Student: A phenylalanine on a loop, right beside a tyrosine, stands out at this site on a bacterial HTH tetR-type domain-containing protein. The target sequence is: MAAEKLLVKGSFPLPSVNQIISEAGVSKGTVYLYFKSKEEIYLSLLGTYLDNFEKDVIDSLKKSNKSNYVDSLILSYINFARENPKGVYLASIASLILENNLTDESIILFKKRIREITVNMLVEVEDIIKINDMEKLSSLFLVSYNLFLGCWQHCNPPEQVVKVLNNNNLEDILYDFEKEFSKAFRTLWASM

The starting design, a 63-residue minibinder, is: SEAEEYAIAALAMALVKVVEAEEAGDDDRVAQIRRLIQELISMLENGSDDMDKLDEIYRELEQ

Modelled complex:
């Protein structure tokens, strides 16, 4: 019972609005002026992480060329995971947990933000490689994002799961994230 | 407005970080973040466009 509750709490339920209000020392009415649910709070935080990621990618690509831009992209993804694991976690649960309790307006705004980030990054790559196939680049960026989140989520399970794997000689299921993501990313981008 | 959007984003960060600070038992950090939350709410209520102040609050939240 207690272990099951703790696992569910540590793995899926984000802190409630009431917990946030209590710790923040603000009224529910005040928070509700800006956020309709806890999911909107976490979505806003995720947006900040994604804006920072976009800036890092674009800054790195502006210093890149045809021979190294894939390495620059890989490094930007890996640095994001190293420096902002909570942001990657939020991104990994966005479609299943966060978006499930949003207004249509909030979903539309978030999806438009994702599209804008993708376009801004793919324009920088197009300036480098000049293939004139923005649809292919757009698809490649979106799939690359999903690859990143899937690999990261697999390699970063809850601490209790890590203990179970280690205690049962299953620790090699958690492959080396940076090594395997980098290899898969290069394979995916080899079509360019 | 840009300032309003930035302040709302900073408020979301502060709301999550204050819970994290409480869970860590860092009472001084909790008090600091609560003050920043009140500053953000005041700025939002007054329609402030002081981007330098918002940048300062953001940096304190990231400490």

How does the binder meet that phenylalanine, F35?

Tutor: Its first helix lays I8, L11, A12 and L15 against it, while the second and third helices touch nearby parts of the target. Every structure and binding outcome here comes from computation, not experiment.

Student: The first candidate makes the edits E20Q and E22Q. Binder E20 forms a salt bridge with target K86, and binder E22 rests against the similarly charged target E23. What happens?

Tutor: Predicted affinity decreases. Q22 still touches target E23, but Q20 only grazes K86. Losing the salt bridge probably costs more than easing the repulsion gains. The starting design remains the baseline.

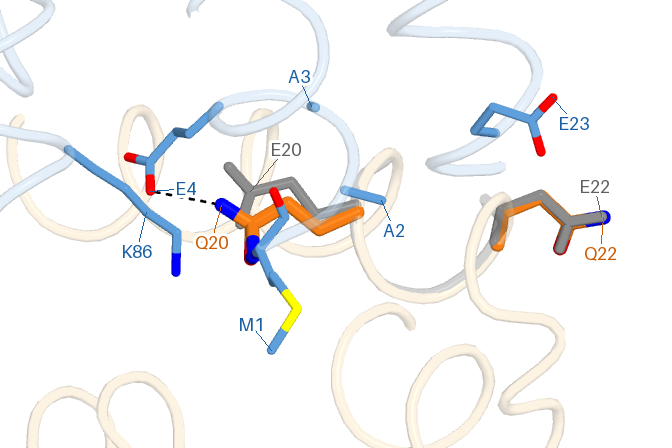
E20Q and E22Q are shown with target residues including E23 and K86, with old side chains gray, new ones orange and the target's residues blue. These views use one predicted model apiece and draw its polar contacts as dashes; some don't hold up in repeat predictions, and the text doesn't count them.

Student: What about L11F with A12V? Binder L11 lies against target Y34 and F35, and A12 against target F35 and I41.

Tutor: This candidate comes out far behind in the prediction, with no reliable binding pose. Both side chains grow, so crowding around F35 is plausible, though neither edit can be singled out.

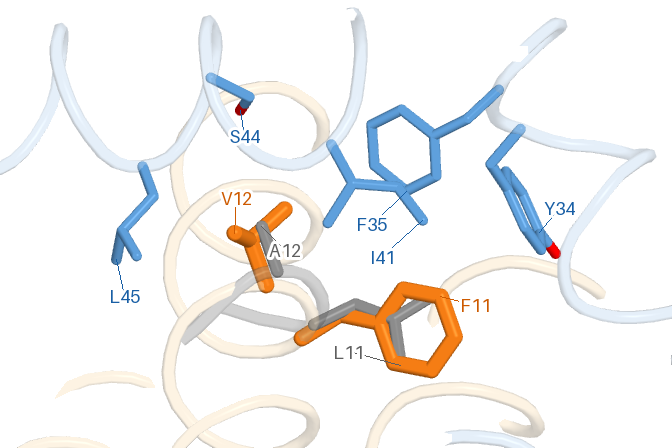
L11F and A12V are shown with target Y34, F35 and I41.

Student: Suppose that same leucine changes by L11Y, together with R34Y. Binder R34 hydrogen-bonds to the backbone of target E23 and touches target A24.

Tutor: The pair is predicted to destabilize the complex. The pose is uncertain, so I can only infer that a rigid ring suits the leucine's place poorly, or that tyrosine cannot replace arginine's flexible reach to the backbone.

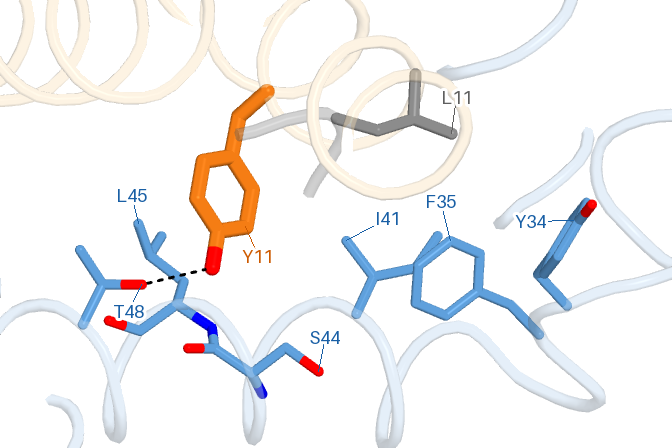
L11Y is shown with target residues including Y34 and F35.

Student: Now take L15M, V19A and L44M. Binder L15 contacts target I20 and F35, V19 contacts target P15, I20 and E23, and L44 contacts target Y34.

Tutor: Predicted affinity decreases sharply, and the binder has no dependable placement. Alanine offers less nonpolar surface than valine, and methionine is floppier than leucine. Any of these edits might loosen the fit.

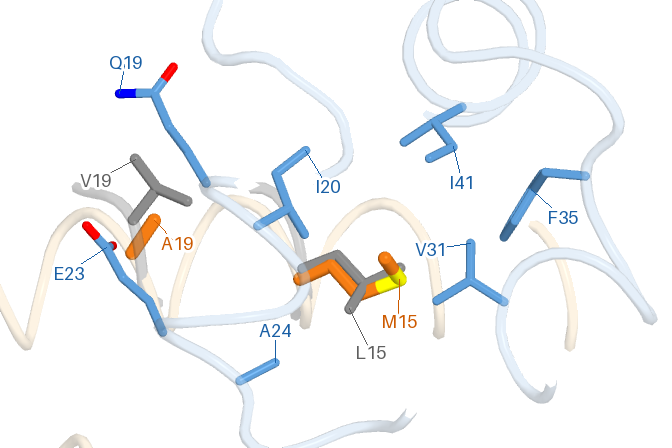
L15M and V19A are shown with target residues including I20, E23 and F35.

Student: How do L15F and E62Q fare? Binder L15 is still on target I20 and F35, while E62, on the third helix, only brushes target N52.

Tutor: They come out ahead in the prediction and form the new baseline. F15 keeps the leucine's partners and also reaches target A24, V26 and V31, while binder M13 picks up target T48. Q62 still just brushes N52. The ring filling a nonpolar pocket is the likelier explanation, although the edits come together.

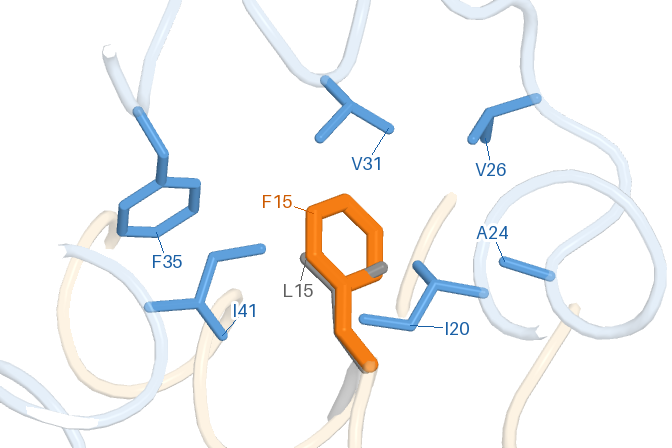
L15F is shown with target I20, A24, V26, V31 and F35.

Student: Next come E23D and R34E. In this baseline the binder's own E23 hydrogen-bonds to target Q19. Binder R34 has both a backbone hydrogen bond and a salt bridge with target E23.

Tutor: Here predicted affinity decreases. Binder D23 finds no lasting partner, E34 touches only target A24, and M13 loses target T48. Glutamate can neither donate arginine's hydrogen bond nor pair with another acid, which probably contributes.

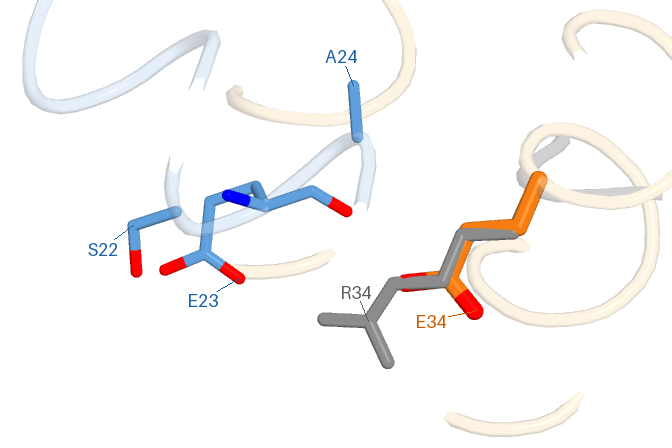
R34E is shown with target S22, E23 and A24.

Student: And E22K, E23Q and E60I? Binder E22 sits by target E23, binder E23 bonds to target Q19, and E60 has no consistent contact with the target.

Tutor: The combination is predicted to stabilize the complex, so all three edits enter the baseline. K22 rests against target E23, Q23 only skims Q19, and I60 stays off the interface. Relief of charge repulsion is a reasonable guess, though no salt bridge appears for K22. The contacts suggest no role for I60.

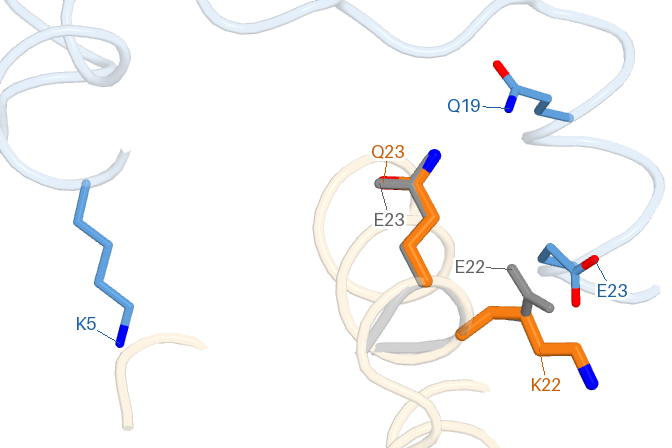
E22K and E23Q are shown with target K5, Q19 and E23.

Student: Consider I37T, L44F and Y58E. Binder I37 leans on target A24, L44 on target Y34, and Y58 on target T48.

Tutor: That candidate falls far behind in the prediction. F44 keeps its contact with Y34, but T37 leaves A24 and only grazes target V26, E58 hardly reaches T48, and binder I41 loses target T30. Smaller, more polar side chains at 37 and 58 seem to thin the packing, though F44 may share the blame.

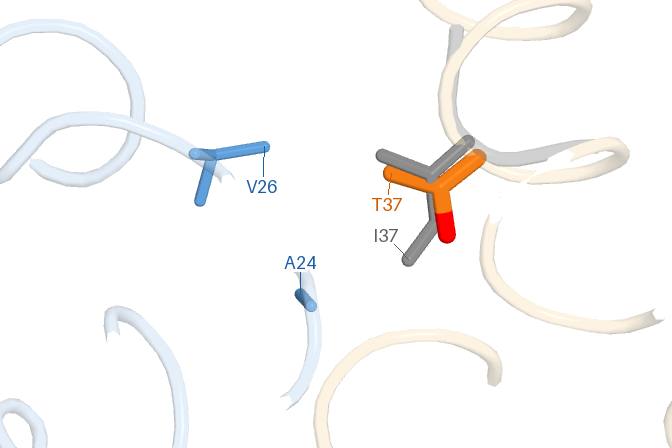
I37T is shown with target A24 and V26.

Student: What do A12L and Q62T do? Binder A12 sits against target F35 and I41, and Q62 is in faint contact with target N52.

Tutor: They are predicted to destabilize the complex severely, and no trustworthy pose emerges. As with A12V, I suspect too much bulk where a methyl group fits, but the threonine's effect cannot be separated.

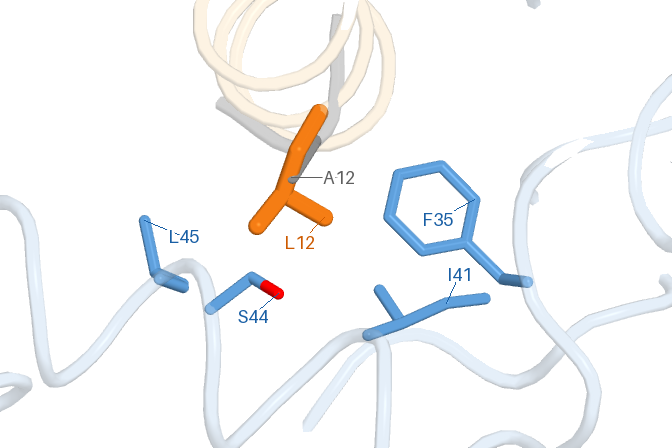
A12L is shown with target F35, I41, S44 and L45.

Student: How about F15L with K22L? Binder F15 touches target I20, A24, V26, V31 and F35, and K22 touches target E23.

Tutor: Predicted affinity decreases greatly, with the pose left unresolved. Leucine presumably fills less of the pocket. Yet the starting design docks with leucine there, so replacing the positive charge beside target E23 with a greasy side chain may matter too.

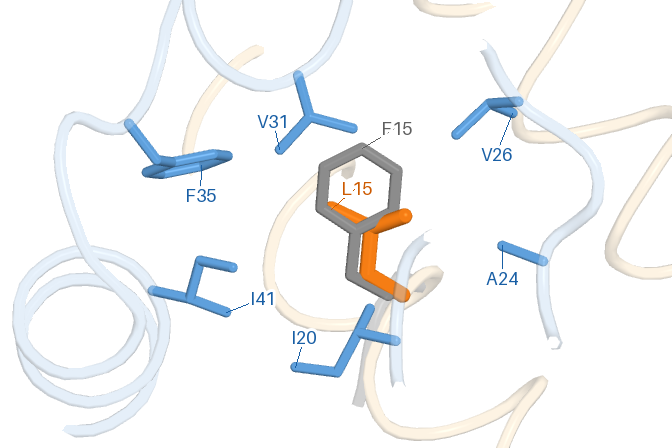
F15L is shown with target I20, A24, V26, V31 and F35.

Student: Another candidate has Q23Y and R34W. Binder Q23 skims target Q19, while R34 holds target E23 by backbone and side chain and touches A24.

Tutor: In the prediction it comes out well behind, without a convincing pose. Tryptophan cannot make the salt bridge, and two bulky rings may sit awkwardly along this polar edge.

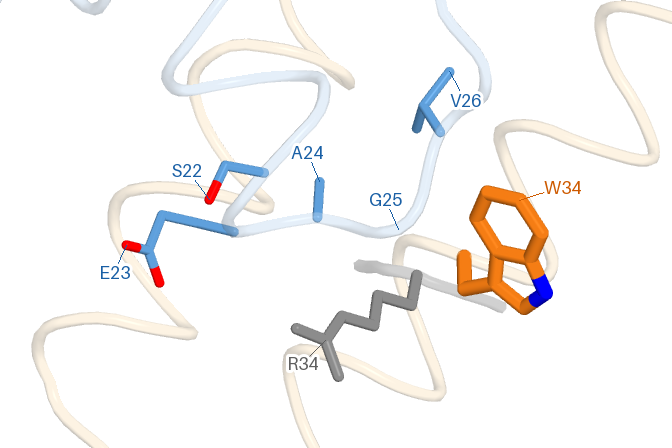
R34W is shown with target residues including E23, A24 and G25.

Student: What if A12M comes with M13V? Binder A12 meets target F35 and I41, and M13 meets target L45 and T48.

Tutor: There is a large decrease in predicted affinity. M12 keeps the alanine's partners and adds target S44 and L45, but V13 loses T48 and binder L11 loses target F35. The longer side chain may wedge the helix away while valine falls short. Extra contacts at one position need not improve the whole fit.

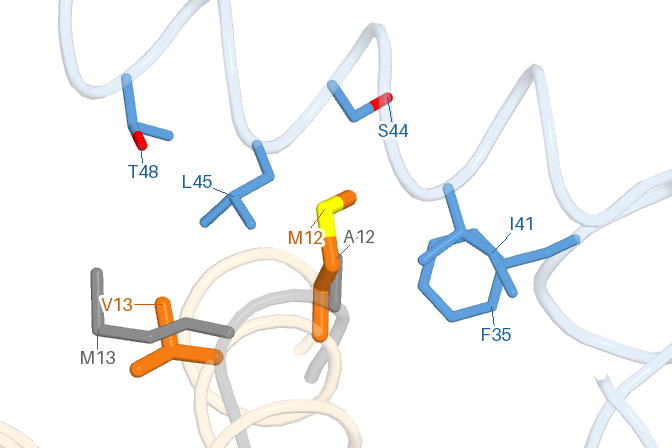
A12M and M13V are shown with target F35, I41, S44, L45 and T48.

Student: Then there are M13I, F15V and I37Y. Binder M13 spans target L45 and T48, F15 occupies the pocket between target I20 and F35, and I37 touches target A24.

Tutor: Together they are predicted to destabilize the complex strongly. With no reliable pose, the reasons are tentative. Valine probably underfills the pocket, isoleucine lacks methionine's reach, and tyrosine may crowd A24. Isoleucine and valine also branch near the backbone, which is less comfortable in a helix.

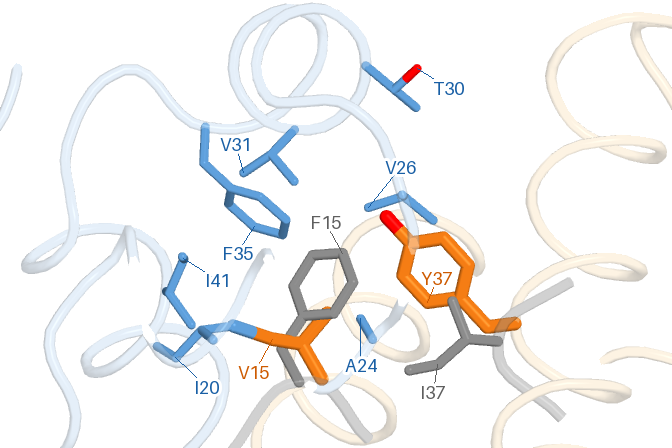
F15V and I37Y are shown with target residues including I20, A24, V26 and F35.

Student: What about R34Y paired with Q38Y? Binder R34 has its bonds to target E23 and its contact with A24, and Q38 lightly touches target G25 and V26.

Tutor: This pair comes out far behind in the prediction, and its placement is uncertain. Each candidate replacing R34 loses ground, which suggests the arginine's polar bonds matter, although it never changes alone.

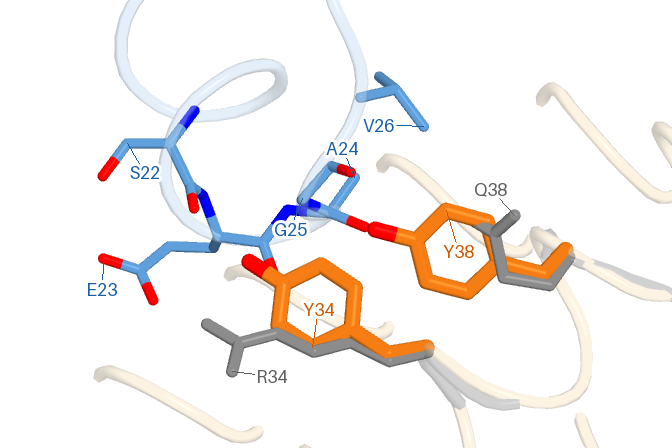
R34Y and Q38Y are shown near target E23, A24, G25 and V26, with the variant laid onto the baseline's pose.

Student: And E20D with Y58M? Binder E20 pairs with target K86, and Y58 rests on target T48.

Tutor: Predicted affinity increases, and both edits join the baseline. D20 keeps the salt bridge, M58 stays on T48, and binder Q62 gains a hydrogen bond to target N52. Unlike the earlier E20Q and Y58E, these edits preserve the charge at 20 and the nonpolar surface at 58. The new hydrogen bond may explain the gain, but I cannot assign it to either edit.

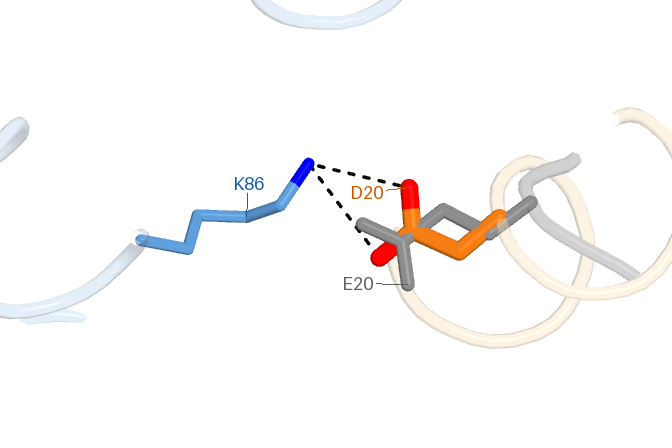
E20D is shown with target K86.

Student: Which design is best overall?

Tutor: That latest baseline, carrying L15F, E20D, E22K, E23Q, Y58M, E60I and E62Q. It comes out far ahead of the start in the prediction, with a confidently modelled interface. Its sequence is: SEAEEYAIAALAMAFVKVVDAKQAGDDDRVAQIRRLIQELISMLENGSDDMDKLDEIMRILQQ

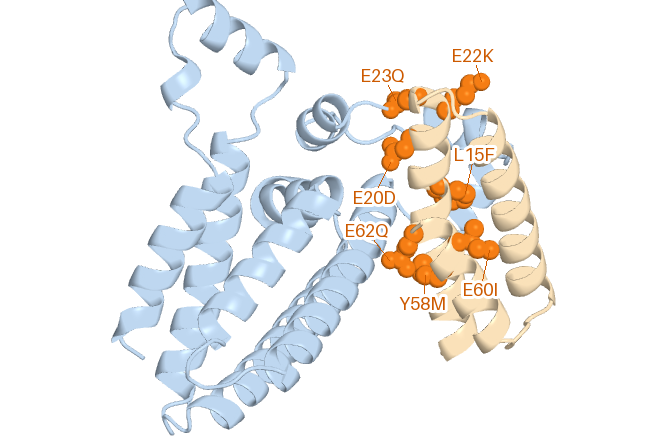
The whole final complex is shown with the target pale blue, the binder pale orange and the side chains that differ from the start as orange spheres.

Student: So what does this target want from a binder?

Tutor: The predictions favor a nonpolar face on the first helix. Binder F15 fills the pocket of target I20, A24, V26, V31 and F35, with I8 and L11 covering target Y34 and F35, a small A12 beside them, and a long M13 reaching target L45 and T48. Binder valines 16, 18 and 19 extend that face, supported by I37, I41, L44 and M58 on the other helices.

Around the rim, they favor an acid at binder position 20 for target K86, arginine at 34 and lysine at 22 by target E23, and glutamine at 62 for target N52. They disfavor rings at binder positions 11 and 34, extra bulk at 12, shorter side chains at 13 and 15, and small or charged replacements at 37 and 58. Because every candidate combines edits, each of these preferences remains an inference.